# Side-chain swaps in a minibinder against a bS18 acetyltransferase

The target was [ribosomal protein bS18]-alanine N-acetyltransferase from Alcaligenaceae.

Target sequence: MIASSIHLRAMTTADFPAVAAIESQVQTHPWTEQNFRDSYLGFHTMMVSEIAQKVVGFQVLMFGPDEAELLLIGVHPTYQQQGIGRQLLIAAEALAQQKQREAMLLEVRVSNTVAQHFYQRLGYEQVGRRKAYYPTLGGVREDALLFRKALAVPLEDH

Starting minibinder sequence: SKVERLRVEFEARALEVVGEQVAELGLRDPGAIRALYEELKARLEAQFAFMVAYFGERSRRYR

The predicted pose of the binder on its target:
Amino acid sequence: MIASSIHLRAMTTADFPAVAAIESQVQTHPWTEQNFRDSYLGFHTMMVSEIAQKVVGFQVLMFGPDEAELLLIGVHPTYQQQGIGRQLLIAAEALAQQKQREAMLLEVRVSNTVAQHFYQRLGYEQVGRRKAYYPTLGGVREDALLFRKALAVPLEDH
Amino acid sequence: SKVERLRVEFEARALEVVGEQVAELGLRDPGAIRALYEELKARLEAQFAFMVAYFGERSRRYR
Repeated sequence: MIASSIHLRAMTTADFPAVAAIESQVQTHPWTEQNFRDSYLGFHTMMVSEIAQKVVGFQVLMFGPDEAELLLIGVHPTYQQQGIGRQLLIAAEALAQQKQREAMLLEVRVSNTVAQHFYQRLGYEQVGRRKAYYPTLGGVREDALLFRKALAVPLEDH
Repeated sequence: SKVERLRVEFEARALEVVGEQVAELGLRDPGAIRALYEELKARLEAQFAFMVAYFGERSRRYR
């Protein structure tokens, strides 16, 4: 049974209002449309997920020489807990593998135990902690946990 | 090298962005297109240097 047809595609500037709207509903300190435009003009890899041509999720990746980093991932509240976040993450990892990256990195607030367990279940391990990295509503900054997953890279055939 | 691979990928992405911006902004004046290219070229160089330094720093922290 295919409950929904999820389609992944490159994010365009026309998507910024929709992704910013989703982001504002799922983050306490959301990226703005300008932040998405800055990321675009910073040459990050930006993708959206669609169901019936409606944007329901998004992600932003930054590639380094050896590793990639997931800077942002979001799923519209109505569509959460339907595996879209997992599909976005798996697609990000597959792209990083295809581009010969040895690992995927990401950061998560120490308070966000749901996300931490989500990443751990998908094979991520904590490799570090940044003190006072994230702002909070009370002005006291919050630590970030650094997570890493080793990727199986294809053999070089050049 | 892995750094050269990143540069090639960055340059390819930047060309896509230039083309998309020329179309979105309706640019037809050669001077305006060149100004956009030069602005995005400067951003590409800065972002590339940042990316190399950023991931180099993170690699050291996991040793």

All structures, and every verdict on whether a swap strengthened, weakened or maintained binding, came from computation rather than measurement.

## Step 1: F55->S + R58->F

The double swap F55->S + R58->F gave a poorer predicted binder than the starting design, which remained the incumbent. In the binder's second helix, F55 had rested against target residues M62 to P65, E67 to E69 and L105, whereas serine reached only P65. Binder R58 had formed salt bridges with target E69 and E107, but phenylalanine found no lasting partner. Binder K2, V3 and Y54 also lost some packing. Either swap could have been responsible.

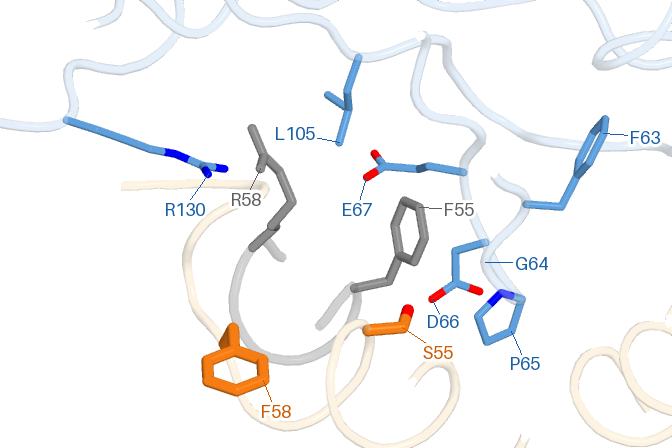
F55->S + R58->F near target F63 to E67, L105 and R130, with old side chains gray, new ones orange and target residues blue. Each close-up shows one of several predicted models, with close polar atoms joined by dashes; a bond that most other predictions lack is treated as absent in the text.

## Step 2: L44->F

L44->F was predicted to improve binding, and the variant became the incumbent. Both leucine and phenylalanine at this second-helix position lay against F43 in a target loop. An aromatic ring may have fitted that neighbor better, but the unchanged contacts offered no clear explanation.

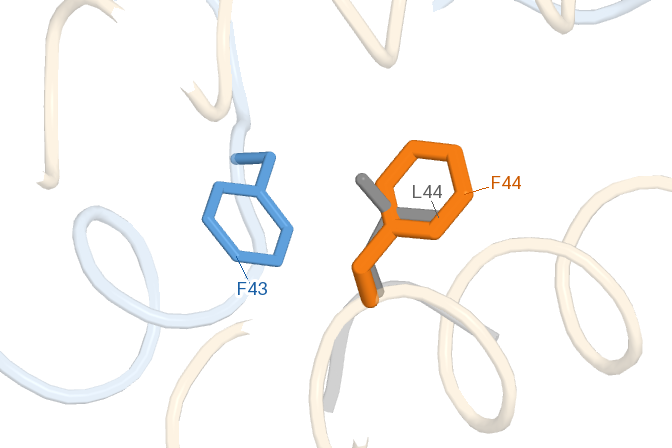
L44->F beside target F43.

## Step 3: M51->R

The calculation favored M51->R, which was carried forward with F44. Methionine in the second helix had touched target M62 and F63. Arginine kept the M62 contact and hydrogen-bonded to the backbone of target G42, F43 and F63. Binder F50 also gained contact with M62, while binder R13 lost a hydrogen bond to the target H44 backbone. The benefit probably came from arginine's ability to pack with its stem while its tip donates hydrogen bonds, here linking a target loop and strand.

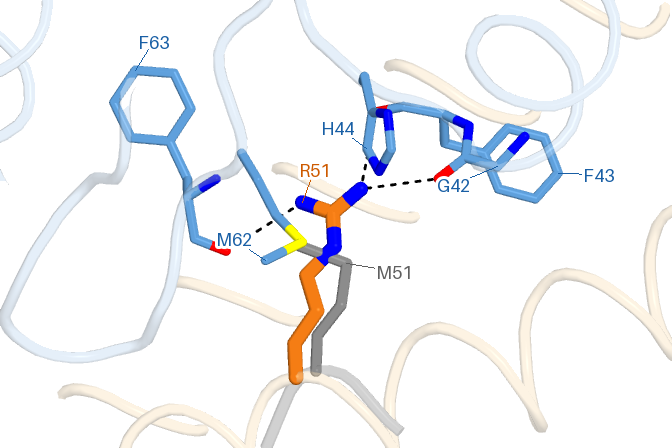
M51->R among target G42, F43, H44, M62 and F63.

## Step 4: L27->I + Y54->R

The predicted effect of L27->I + Y54->R was negative, and neither swap was kept. Binder position 27, in a loop, had no persistent target contact with either side chain. In the second helix, Y54 had packed against target M62 and E69 and hydrogen-bonded to E69. Arginine instead formed salt bridges with target E69 and E107, but sat near the target's positively charged R130. Lost ring packing and repulsion may have outweighed the new bridges, although the two swaps were not separated.

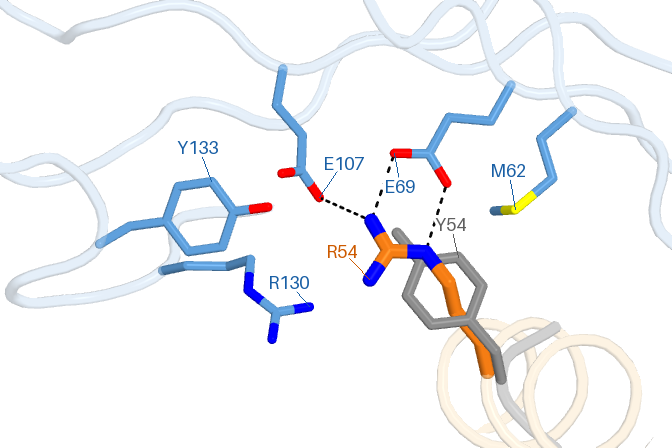
Y54->R with target M62, E69, E107, R130 and Y133.

## Step 5: L6->T + Q21->D

L6->T + Q21->D produced a far poorer predicted binder and was discarded. In the first helix, L6 had covered target F63, G64 and P65, and Q21 had leaned on target Y40. The variant could not be placed reliably on the target, so its contacts were unknown. Both replacements are shorter and less suited to a helix, and might have loosened two separate points of attachment at once.

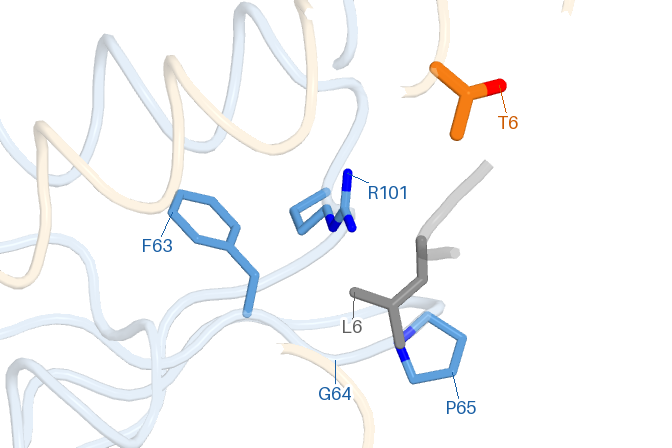
L6->T, overlaid on the earlier design's pose, near target F63, G64, P65 and R101.

## Step 6: A53->E

A53->E left predicted binding essentially unchanged, so the incumbent stood. Neither alanine nor glutamate at this second-helix position engaged the target consistently, which probably explained why the added charge mattered little.

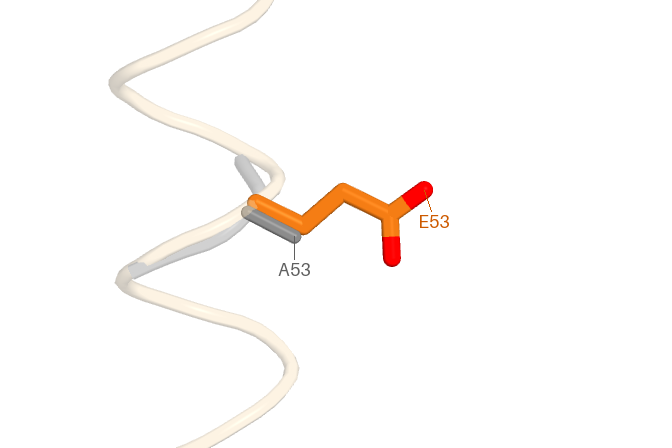
A53->E, with no target residue near enough to be drawn.

## Step 7: Y54->V

Y54->V was predicted to impair binding and was dropped. Valine retained neither the tyrosine's packing against target M62 and E69 nor its hydrogen bond to E69, and binder R58 lost contact with target L146. This single swap suggested that the tyrosine itself was valuable, presumably because a short, branched side chain could not reach these target strands.

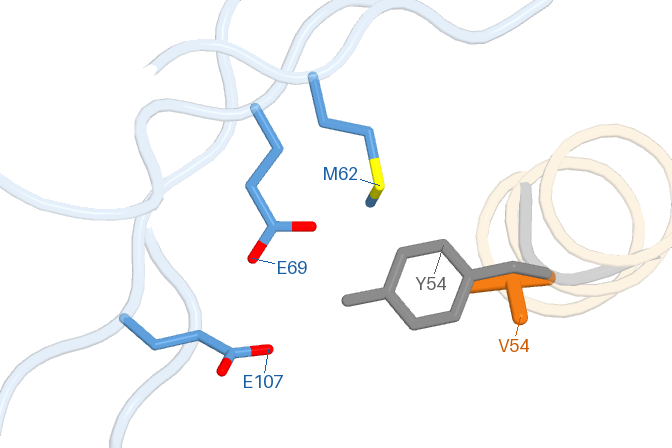
Y54->V alongside target M62, E69 and E107.

## Step 8: R58->W

The predicted effect of R58->W was about neutral, and the incumbent kept R58. Tryptophan gave up the salt bridges to target E69 and E107 but removed a positive charge near target R130. It preserved contact with target L146 and added L105 and V127. Hydrogen bonds also appeared from binder R13 to the target H44 backbone and from binder Y54 to target E107. Gains and losses apparently balanced, implying that these salt bridges were replaceable.

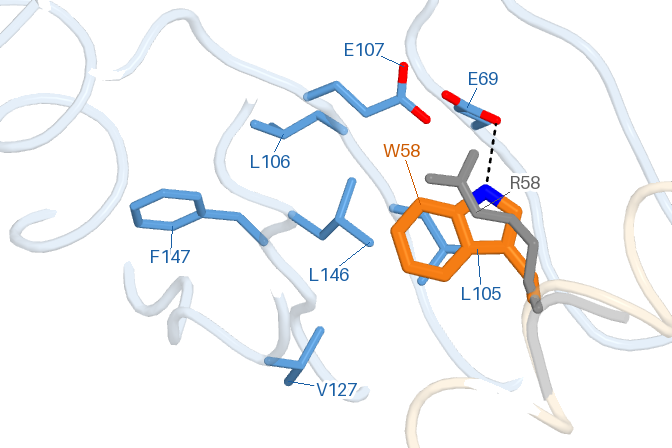
R58->W among target E69, L105 to E107, V127, L146 and F147.

## Step 9: F44->L

The reversion F44->L was neither favored nor disfavored by the calculation, and F44 stayed. Both side chains again touched target F43. The contacts did not explain why the advantage seen in step 2 had faded, though it may have depended on the surrounding binder sequence, which now included R51.

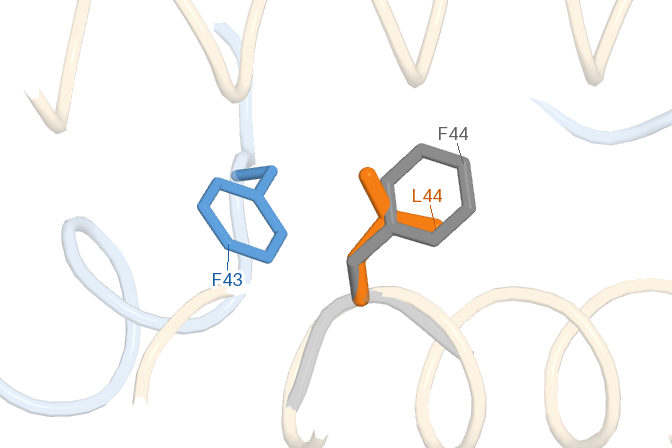
F44->L next to target F43.

## Step 10: Q47->D + Y54->N

Q47->D + Y54->N was disfavored, leaving the incumbent in place. In the second helix, Q47 had rested on target G42, whereas aspartate only grazed L41 and G42. Asparagine at binder position 54 lost the tyrosine's hold on target M62 and E69. Contacts from binder F55 to target L105 and from binder Y62 to target R148 also disappeared. The result agreed with step 7, but the share due to Q47->D was unresolved.

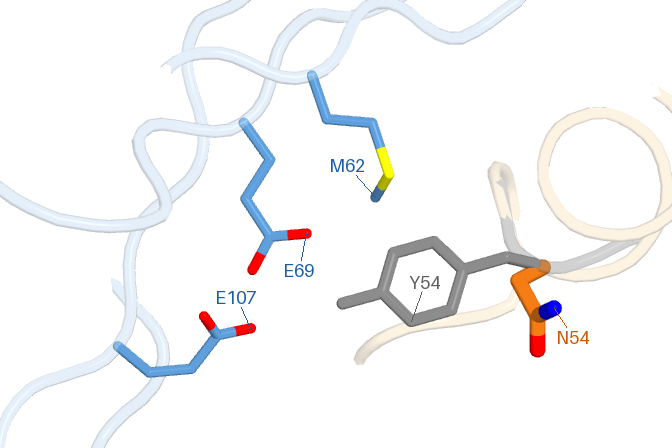
Y54->N near target M62, E69 and E107.

## Step 11: R51->M + Y62->F

R51->M + Y62->F made a poorer predicted binder and was not adopted. Methionine packed against target M62 and F63 but could not reproduce arginine's hydrogen bonds to the target backbone, and binder F50 lost contact with M62. Near the binder's C terminus, phenylalanine kept the tyrosine's contacts with target V127 and L146 and traded R148 for G128, while binder R58 gained target L105. Given step 3, removing R51 was the likelier cause.

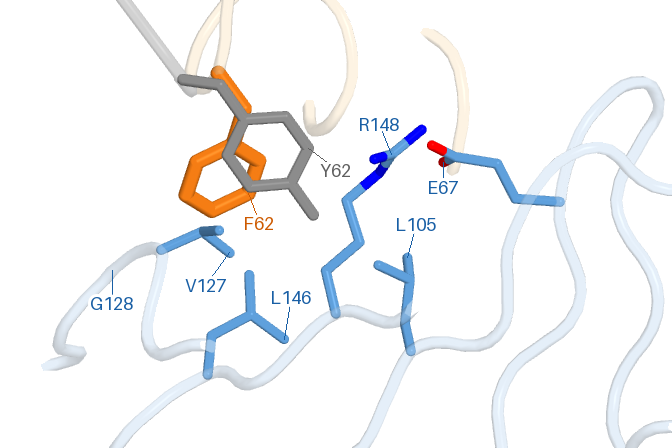
Y62->F with target E67, L105, V127, G128, L146 and R148.

## Step 12: A14->M + F44->L

A14->M + F44->L yielded a better predicted binder, so the incumbent now carried M14, R51 and the original L44. Position 14 in the first helix and position 44 in the second touched target F43 both before and after, and binder L40 now joined them. Because F44->L alone had been neutral in step 9, the gain was plausibly due to methionine, whose longer, flexible side chain could enclose the target ring more fully than alanine.

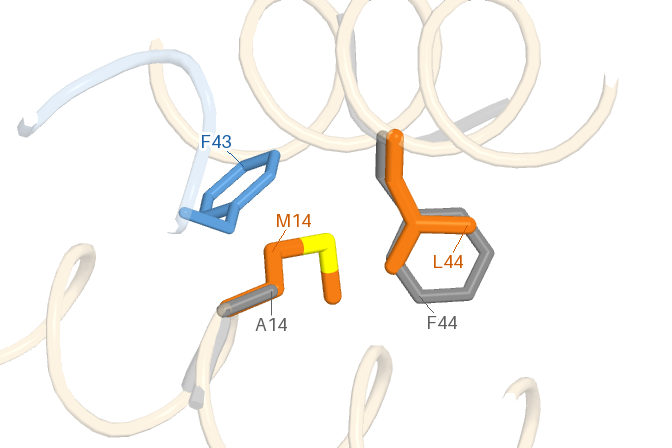
A14->M + F44->L around target F43.

## Step 13: R51->L

The calculation disfavored R51->L, and arginine was retained. Leucine still met target M62 but lost the hydrogen bonds to the backbone of G42, F43 and F63. Binder F50 and F55 lost contact with target M62 and L105, respectively, and a new hydrogen bond from binder Q47 to target H44 evidently did not compensate. As with methionine, nonpolar packing alone seemed less effective here than arginine's polar bridging.

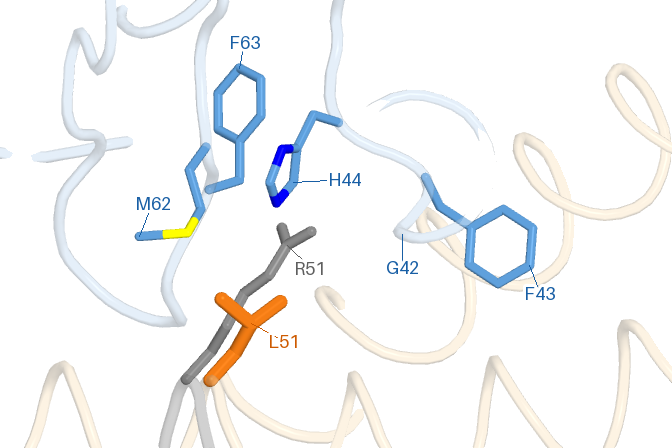
R51->L among target G42, F43, H44, M62 and F63.

## Step 14: E24->W + F55->Y

For E24->W + F55->Y the predicted effect was negative, and both swaps were set aside. In the first helix, E24 had hydrogen-bonded to target T13 and formed a salt bridge with target R37, whereas tryptophan merely lay against target T13 and A14. Tyrosine at binder position 55 gained a hydrogen bond to target E69 but no longer packed against F63 or E67 to E69. Binder Y54 lost its E69 contacts, and binder R58 lost target L146. The new hydroxyl may have competed with Y54, though the loss of E24 could also have accounted for the outcome.

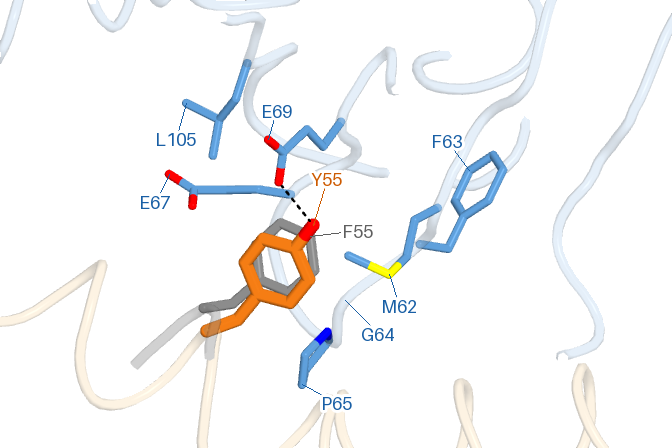
F55->Y beside target M62 to P65, E67, E69 and L105.

## Step 15: L6->F

L6->F gave a comparable predicted binder, and L6 stayed in the incumbent. Phenylalanine covered the same target residues as leucine, F63, G64 and P65, although binder K2 lost contact with P65. The site appeared to accept a larger nonpolar group without rewarding it.

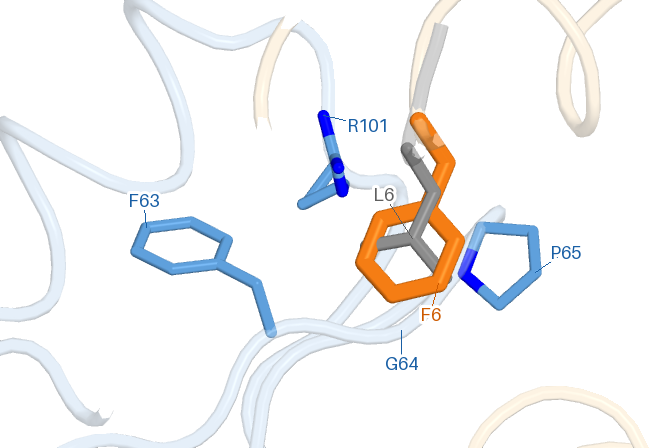
L6->F near target F63, G64, P65 and R101.

## Step 16: L6->I

L6->I was predicted to impair binding and was not kept. Isoleucine touched target G64 and P65 but no longer reached F63, and binder K2 and V3 both lost contact with P65. Since isoleucine matches leucine in size and phenylalanine had been tolerated, branching close to the backbone was the likely problem. Threonine, tried in step 5, shares that shape.

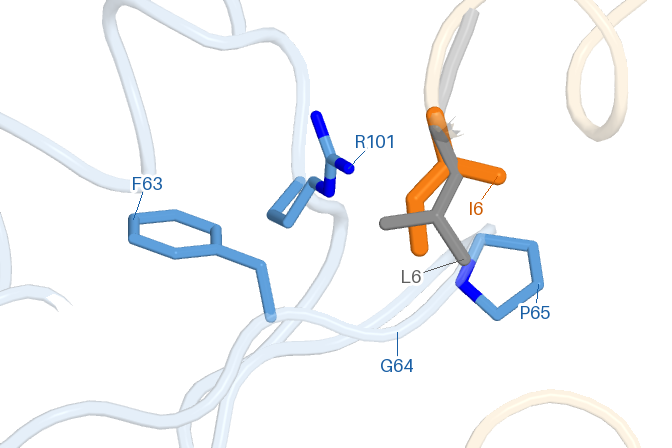
L6->I with target F63, G64, P65 and R101.

## Step 17: F10->L + Y62->R

The predicted effect of F10->L + Y62->R was positive, and both swaps entered the incumbent. In the first helix, F10 had packed against target F43, which leucine only brushed. Binder Y62 had lain against target V127 and L146. Arginine kept V127 and formed a salt bridge with target E67, while also touching target R148 despite their like charges. The new bridge was a plausible source of the gain, but neither swap was tested alone.

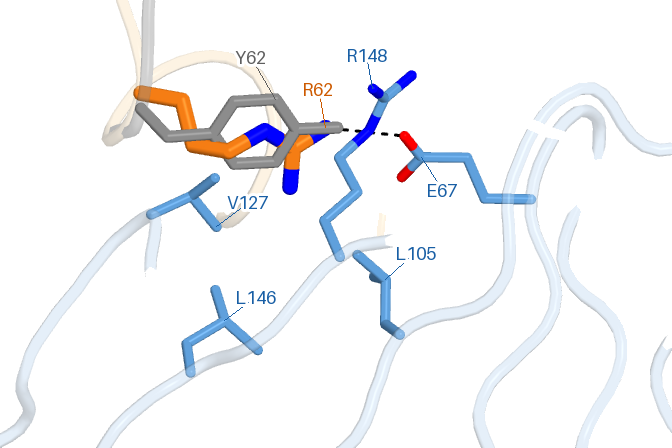
Y62->R among target E67, L105, V127, L146 and R148.

## Step 18: E9->K

E9->K was strongly disfavored by the calculation, and the incumbent was unchanged. In the first helix, E9 had formed salt bridges with target K99 and R101. No dependable placement emerged for the lysine variant, so its contacts could not be read. Reversing the charge probably turned attraction to this basic patch into repulsion.

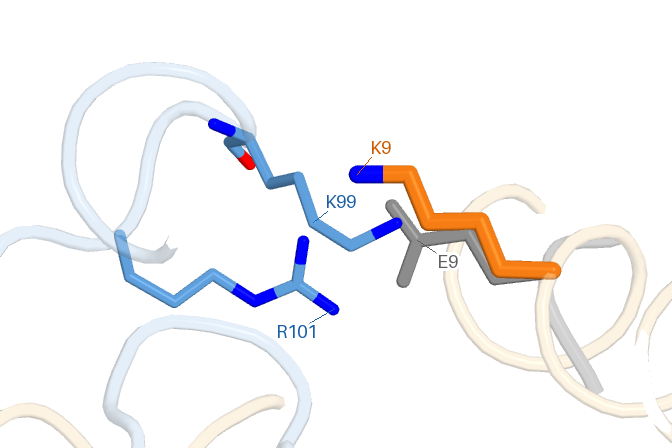
E9->K, overlaid on the earlier design's pose, beside target K99 and R101.

## The resulting design and the target's preferences

The best design was the incumbent from step 17. It differed from the start by F10->L + A14->M + M51->R + Y62->R and was a far better predicted binder, with a confidently modelled interface.

Final sequence: SKVERLRVELEARMLEVVGEQVAELGLRDPGAIRALYEELKARLEAQFAFRVAYFGERSRRRR

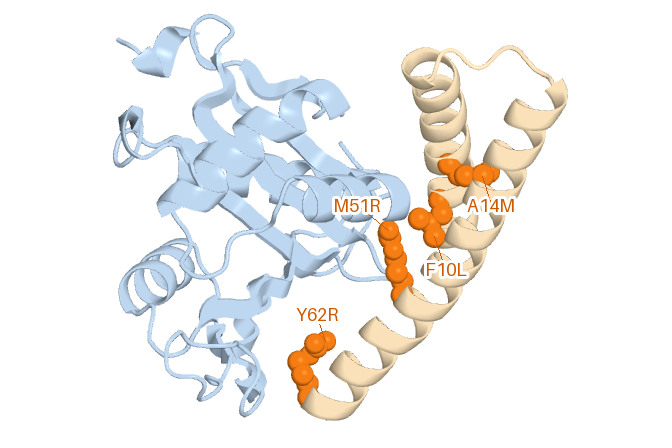
The whole final complex, with the target pale blue, the binder pale orange and side chains that differ from the start as orange spheres.

On the binder's first helix, the predictions favored an acidic residue at position 9 facing target K99 and R101, and leucine or phenylalanine at position 6 against target F63 to P65. Around target F43 they favored nonpolar packing, with methionine at binder position 14 and either leucine or phenylalanine at 44.

On the second helix, they favored arginine at 51 to hydrogen-bond with the target backbone, and tyrosine at 54 to combine packing on target M62 with a hydrogen bond to E69. Binder F55 spanned a broad patch around target M62 to E69, although it was changed only in paired swaps. Binder position 58 accepted either arginine's salt bridges or tryptophan's packing, and R62, facing target E67, was favored together with L10.

The changes to avoid, according to the predictions, were a positive charge at binder position 9, branching near the backbone at 6, purely nonpolar side chains at 51 and short ones at 54. Replacing E24, Q21, Q47 or F55 also warranted caution, though that evidence came only from double swaps.